Nanobody design against the sporulation protein YabP

A phenylalanine on a strand of the bacterial sporulation protein YabP was the most distinctive residue of this site, its ring surrounded by side chains of the starting nanobody. Every structure and binding outcome here was computed, and none was measured.

Target sequence: MAEEKKKGRHTLNMEERERVRIGGVMEVLSFDEDGIMMETTCGLLLLKGAGMHIGKLDLEAGDVVVDGSIDSMTYSDGTLAEKHSILGRLFR

Starting nanobody: QVQLVESGGGLVQAGGSLRLSCAASGFTISDYIIYWYRQAPGKEREWVAAINPGGDSTEYADSVKGRFTISRDNAKNTVYLQMNSLKPEDTAVYYCYVYIGERYWGQGTQVTVSA

A model of the two together, with the target as the first chain:
């Protein structure tokens, strides 16, 4: 059963390069200690770093909190967000 | 056709343990993040645990850390949730979930923890 995601503005707030609060998250596509890939209402977001963990994951509200040492945050857009199954294969 | 079927729920006393199973078909569990969620009566569905495609990273909600363990058996295409030190607050319907371009939920298994 598909479930309608609660619409929200995409926000990103980072404290001390150690904690990132992200709003407007539609799905988490991949994660490990080195990186987390998310689909947001404003495009695909890749967070890279070290010791990364998801501290909060509320996809109904569209909120994700990531803890760790943050090295980079990279957006990409275009048609990649529309091809969810293909993205799963590309970012294993 | 993608399908997730939860099992292993039941009635247990506080302090007890249960192991839930999520049997998957129509896709290979090692290619995707698999999640456990739960929904208590009158509350919103909340995230419990996740295991990444490689199986080497897991994440847990704060309320279950140290008590719950998510794992997988790729040969059986099945994900598990080992629940220890259960509390009445853990009472809920437990669902497994996968995103494969679309959202897929299992039908859920009831866990009831009595005082």
């Amino acid at each position: 059963m598909a479930e309608e995601k609660k619409k929200g503005r995409h926000t990103l707030n980072m404290e001390e390069r150690e904690r990132v609060r992200i709003g407007g998250v539609m799905e988490v596509l991949s994660f490990d200690e080195d990186g987390i890939m998310m689909e947001t209402t404003c495009g695909l977001l890749l967070l890279k770093g070290a010791g990364m963990h998801i501290g909060k994951l509320d996809l109904e509200a569209g909120d994700v909190v990531v803890d760790g040492s943050i090295d980079s945050m990279t957006y990409s857009d275009g048609t990649l967000a529309e091809k969810h199954s293909i993205l799963g294969r590309l970012f294993r | 056709q993608v399908q997730l079927v939860e099992s292993g729920g039941g009635l247990v006393q506080a302090g007890g343990s249960l192991r839930l199973s999520c049997a998957a078909s129509g896709f290979t569990i090692s290619d995707y993040i698999i999640y456990w969620y739960r929904q208590a009566p009158g509350k919103e569905r909340e995230w419990v645990a996740a295991i990444n495609p490689g199986g080497d990273s897991t994440e847990y909600a704060d309320s279950v850390k140290g008590r719950f363990t998510i794992s997988r058996d790729n040969a059986k295409n099945t994900v598990y949730l080992q629940m220890n030190s259960l509390k009445p607050e853990d009472t809920a319907v437990y669902y497994c979930y996968v995103y494969i371009g679309e959202r897929y939920w299992g039908q859920g298994t009831q866990v009831t923890v009595s005082a």

Numbering is sequential along each chain and follows no antibody scheme. The phenylalanine, target F31, lay against binder I33, A50, N52, S57 and E59. Binder Y35 and W47 met target L57, and CDR3 gathered around target E27. Each variant was built from the best design so far, called the reference, and compared with it. All substitutions were in the binder.

The first variant combined Y35W, Y97N and R103V. In CDR1, Y35 had hydrogen-bonded to the backbone of target V28 and rested on L57. In CDR3, Y97 had hydrogen-bonded to target E27, while R103 made a salt bridge with E27 and bonded to the M26 backbone. For predicted binding, the combination was strongly detrimental. No reliable pose emerged. Removing both partners of the glutamate was a plausible cause, though the bulky tryptophan could also have contributed.

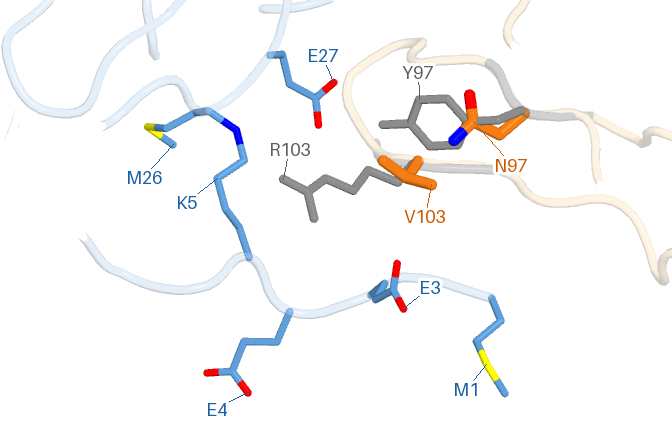
R103V and Y97N laid onto the reference pose near target M26 and E27, with old side chains gray, new ones orange and target residues blue. The close-ups each come from a single predicted structure, whose polar contacts are dashed; the text counts only contacts that most of the models share.

Next came Y35G, at the tyrosine touching target V28 and L57, with I51L, at a CDR2 residue that only grazed target F31. This variant was predicted to bind far worse, and it could not be placed with confidence. Glycine may have left a gap beside target L57 or loosened the binder's strand, although I51L was not tested separately.

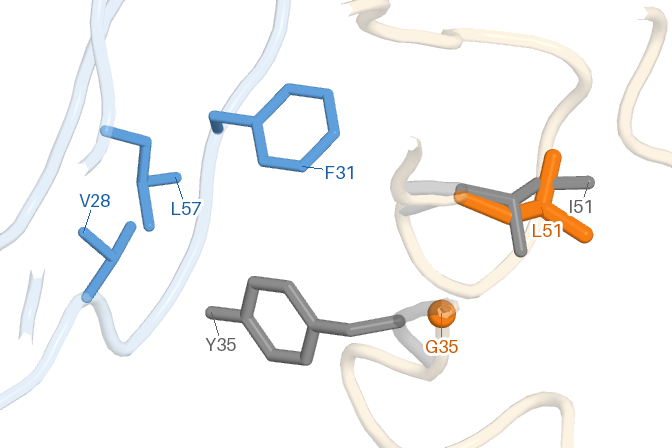
Y35G and I51L laid onto the reference pose near target V28, F31 and L57.

Y35V replaced the same tyrosine and came with T58A, at a CDR2 position on the fringe of target F31. The computed call was no difference, so the starting design remained the reference. V35 gave up the hydrogen bond but still lay against target L57, A58 stayed marginal, and framework R45 gained a salt bridge with target E60. A small hydrophobic side chain apparently sufficed at position 35.

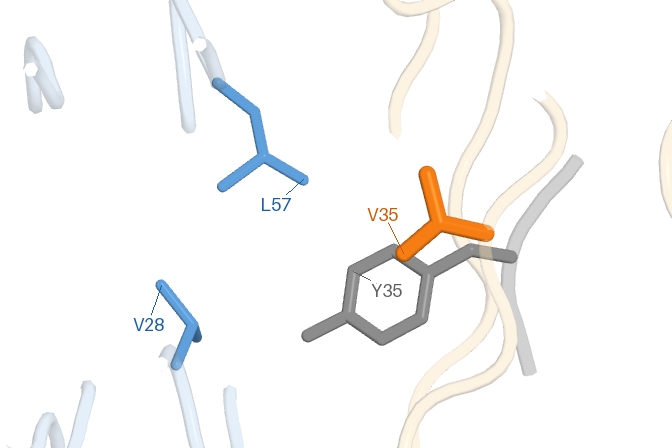
Y35V beside target V28 and L57.

Y35K, Y97F and Y99W followed. Besides the tyrosines facing target V28, L57 and E27, this set changed CDR3 Y99, which had lain against target E27 and L29 and hydrogen-bonded to E39. When the set was introduced, predicted binding was greatly weakened, and no dependable pose remained. A charge beside a leucine, a missing hydroxyl and a larger ring were all possible liabilities.

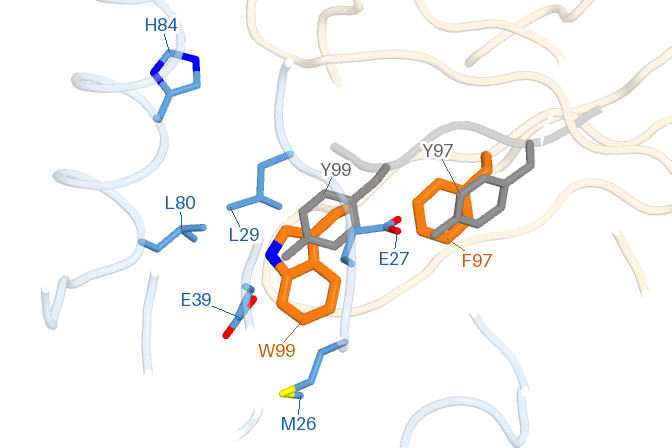
Y99W and Y97F near target E27, L29 and E39.

Y35V and T58A, at the positions by target L57 and F31, then returned with I100N, at a CDR3 residue without stable target contact. Judged against the reference, this variant conferred improved predicted binding, and all three substitutions were carried forward. V35 again met target L57, and binder R45 again paired with target E60. Binder R103 now also lay against target E27, though near the like charge of K7. Since the pair alone had been neutral, I100N made the difference in this background. N100 made no lasting contact itself, so its effect was presumably indirect, perhaps on loop shape.

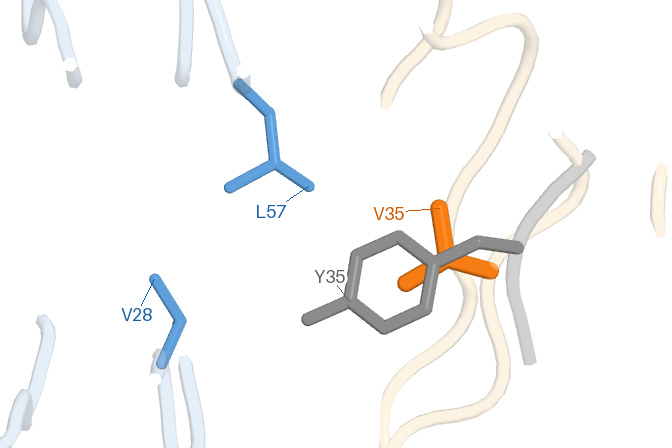
Y35V with target V28 and L57.

Y97D, Y99K and R103W altered the three CDR3 residues around target E27, which also reached target L59, E39 and M26, respectively. For modelled binding, the set was severely detrimental, and it yielded no trustworthy pose. Placing an aspartate near the glutamate while removing the arginine probably made this patch repulsive, but the lysine and tryptophan could not be cleared.

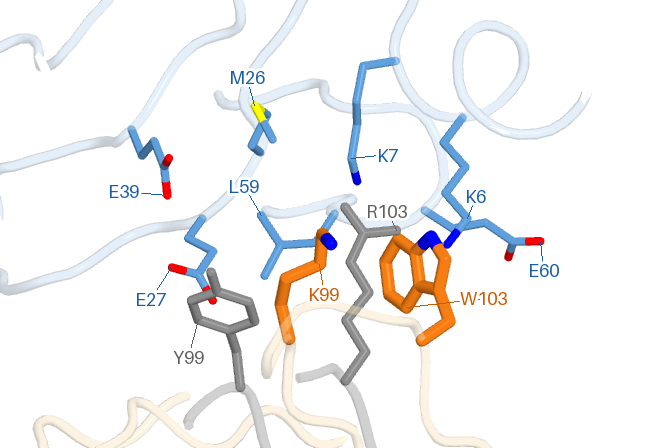
R103W and Y99K near target K7, E27 and E39.

Another variant joined I33V, Y99L and R103Y. CDR1 I33 had spanned target V28 through F31, Y99 had bonded to target E39, and R103 had paired with target E27. The variant was predicted to bind worse, and the pose shifted. V33 kept target V28, L29 and F31, L99 met target M26 and E27, and Y103 reached target E3, K5, K7, L59 and E60. These new contacts apparently did not make up for target E27 losing both its salt bridge and its hydrogen bond from binder Y97.

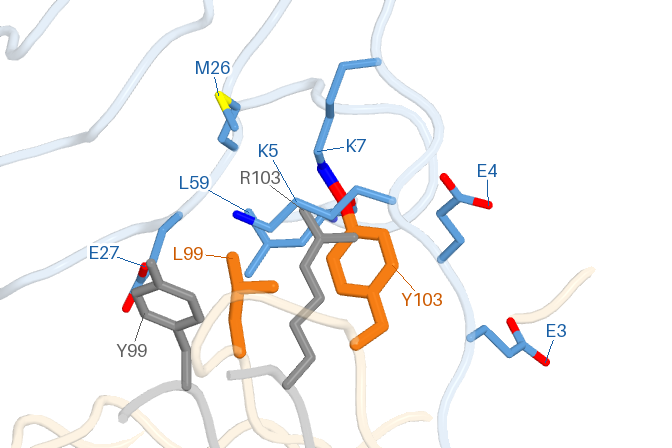
R103Y and Y99L among target E3, K7, M26, E27 and L59.

N52A was paired with R103K, at the arginine facing target E27. CDR2 N52 had both touched target F31 and hydrogen-bonded to its backbone. The computed call was far worse, with no credible pose. Lysine preserved the charge whereas alanine could not preserve the hydrogen bond, which made N52A the likelier, though unproven, cause.

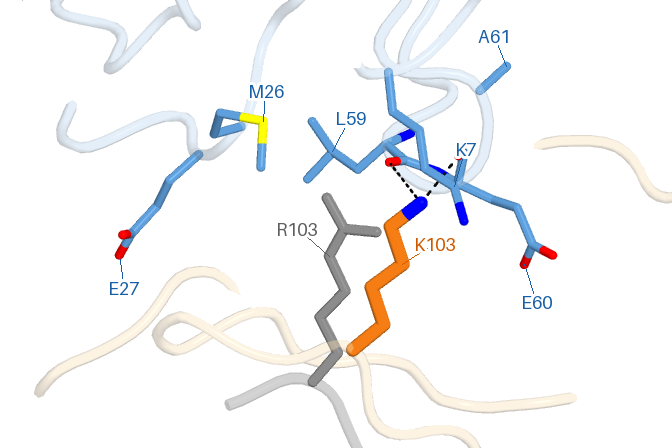
R103K near target K7, M26 and E27.

G54S changed a CDR2 residue with no regular target contact, and Y99A removed the ring lying against target E27, L29 and E39. With these introduced, predicted binding was improved, and the variant became the reference. S54 made no steady contact, A99 touched only target E27, and binder I33 lost target S30. The contacts did not explain the gain. A smaller residue may have let CDR3 settle more comfortably, or serine may have steadied CDR2.

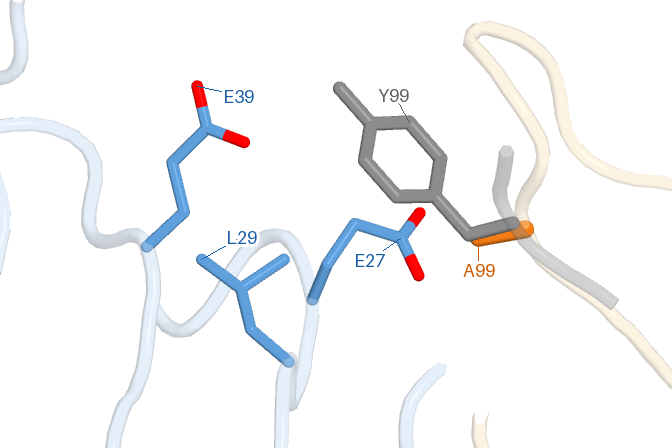
Y99A beside target E27, L29 and E39.

P53V and Y97F came next. CDR2 P53 had rested on target S30, and Y97 had bonded to target E27 while touching L59. Against the reference, the pair conferred diminished predicted binding. V53 merely brushed target L29, and F97 kept target L59 but lacked the hydroxyl needed for E27. Each substitution removed a contact, so either could have been responsible.

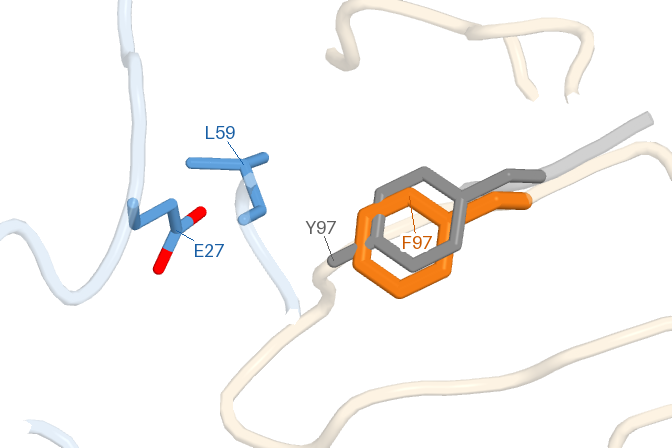
Y97F with target E27 and L59.

I33G and A99G stripped away side chains that had touched target V28 and F31, and target E27, respectively. For expected binding, this was strongly detrimental, and no pose was convincing. The glycines probably cost both hydrophobic packing and backbone rigidity.

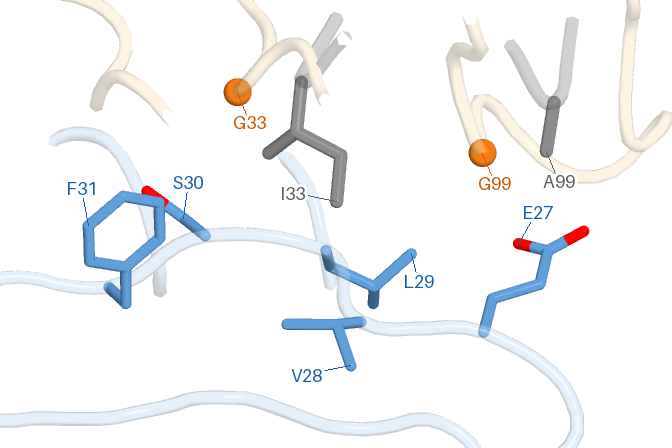
I33G and A99G along target E27 through F31.

N52D and S57R changed the asparagine bonded to the target F31 backbone and a CDR2 serine lying against target F31 and D32. This variant was predicted to bind much worse and had no reliable placement. Aspartate cannot donate a side-chain hydrogen bond as asparagine can, and it would have brought negative charge toward target D32. Arginine may also have been too large beside the ring.

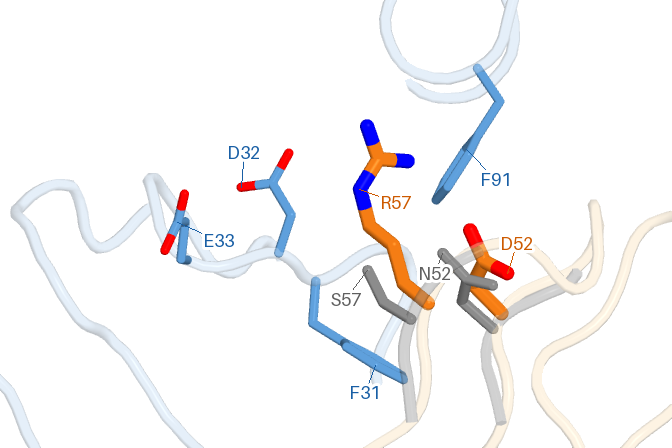
S57R and N52D near target F31, D32 and E33.

I51F, at the margin of target F31, was combined with R103S. The arginine was then paired with target E27 and bonded to the backbones of M26 and L59. The computed call was far worse. F51 remained marginal, and S103 only skimmed target E4 and K7. Binder I33 gained target L29 and binder N52 bonded to target S30, but binder S57 lost target D32 and binder Y97 lost its bond to target E27. Serine was probably too short to hold this end of the site, though F51 might also have disturbed the fold.

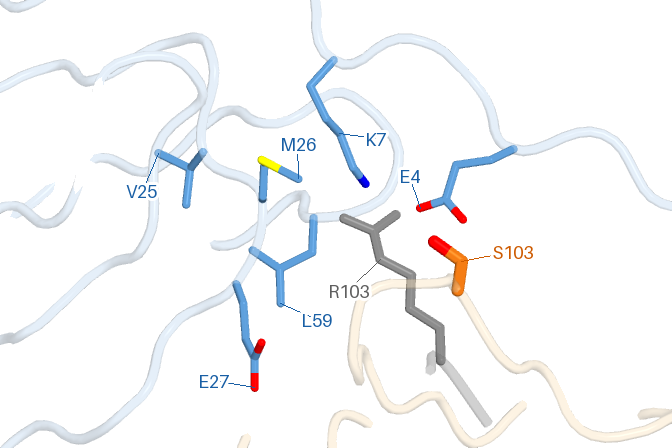
R103S near target K7, M26, E27 and L59.

A58L changed a residue scarcely touching target F31, and Y97D replaced the tyrosine contacting target E27 and L59. When both were introduced, predicted binding was greatly weakened. L58 stayed peripheral, D97 had no stable contact, and the pose moved. Binder A99 formed a backbone bond with target V28 and binder N100 met target E27, but framework Y37 lost its bonds to the backbones of target L57 and L59. Repulsion between D97 and target E27 was a reasonable explanation.

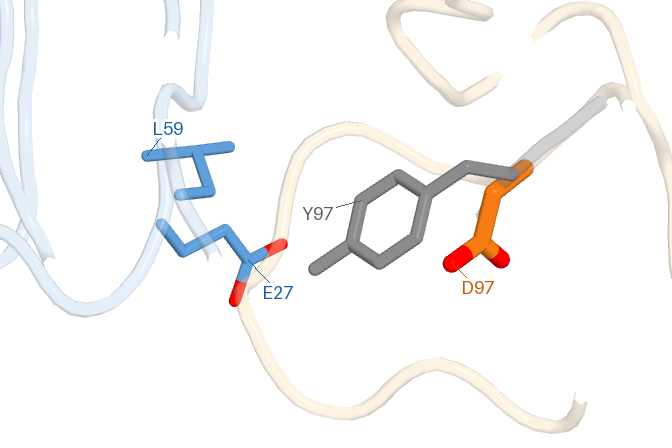
Y97D near target E27 and L59.

Y32K, I33V and D56S were tried together. Y32 in CDR1 and D56 in CDR2 had no consistent contacts, while I33 touched target V28 and F31. Relative to the reference, the set conferred improved predicted binding and was carried forward. V33 met target V28, L29 and F31, K32 lightly touched target E27, and S56 stayed clear. Adding a positive charge and removing a negative one may have suited this acidic surface. I33V had also appeared in a losing variant, so it could not be credited alone.

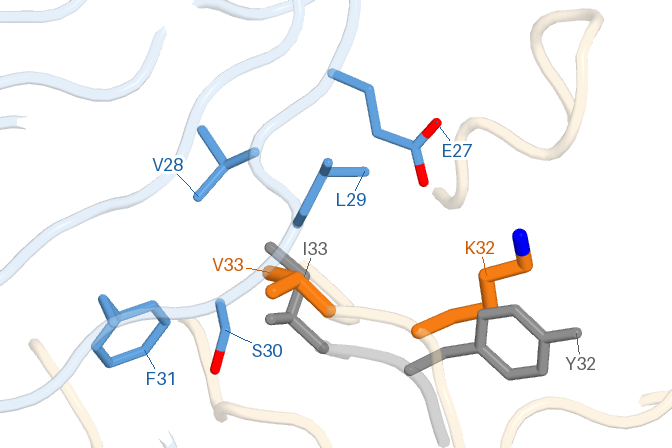
I33V and Y32K beside target E27, V28, L29 and F31.

I34M and E102S, at CDR1 and CDR3 positions lacking steady contacts, accompanied R103K. By now R103 lay against target E60 and bonded to its backbone, near K7. For predicted binding, the set was neutral and was not kept. M34 and S102 made no lasting contacts, while K103 bonded to the target L59 backbone. Lysine was thus tolerated here, consistent with N52A causing the earlier failure, although the arginine's contacts had since changed.

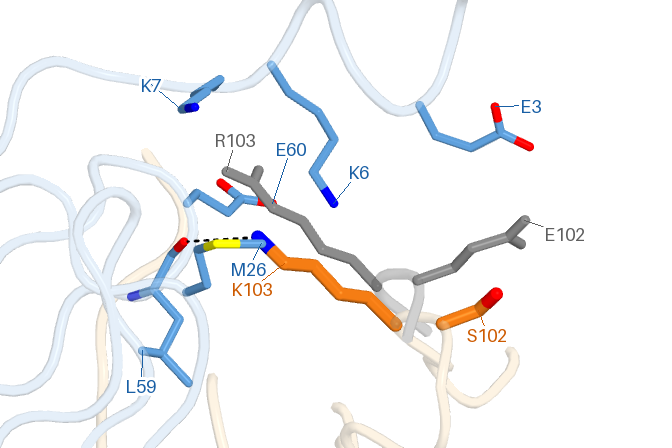
R103K and E102S near target K7, L59 and E60.

The best design therefore carried Y32K, I33V, Y35V, G54S, D56S, T58A, Y99A and I100N. It was predicted to bind far better than the start, with a confidently modelled interface.

Final nanobody: QVQLVESGGGLVQAGGSLRLSCAASGFTISDKVIVWYRQAPGKEREWVAAINPSGSSAEYADSVKGRFTISRDNAKNTVYLQMNSLKPEDTAVYYCYVANGERYWGQGTQVTVSA

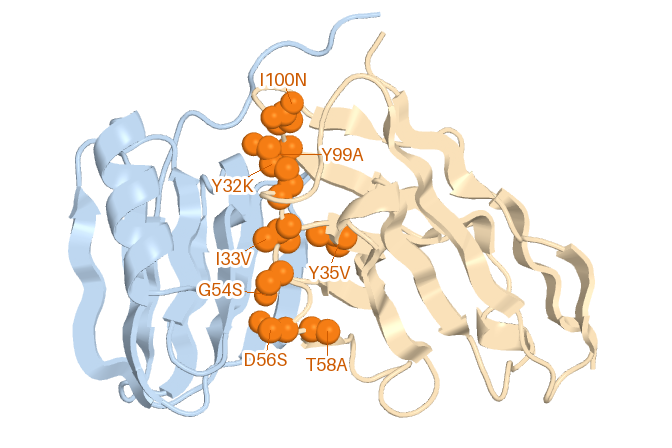
The final complex, with the target pale blue, the binder pale orange and side chains differing from the start as orange spheres.

The predictions favored a binder that enclosed target F31 with a branched hydrophobic residue at 33 and with A50, N52, S57 and E59. Binder N52 bonded to the target F31 backbone, binder E59 bonded to target H53 and the I54 backbone, and binder P53 rested on target S30. Target L57 suited binder V35 and W47, with binder Y37 bonding to the adjacent backbone, and target E60 paired with binder R45. In CDR3, the predictions favored alanine at 99, asparagine at 100 and a long, positive side chain at 103. They also favored tyrosine at 97, since every variant replacing it fared worse, although it ended up touching target L59 without its bond to E27. They disfavored glycine at contact positions, loss of the amide at 52 and new acidic residues facing target E27 or D32, with the caution that these all came alongside other substitutions.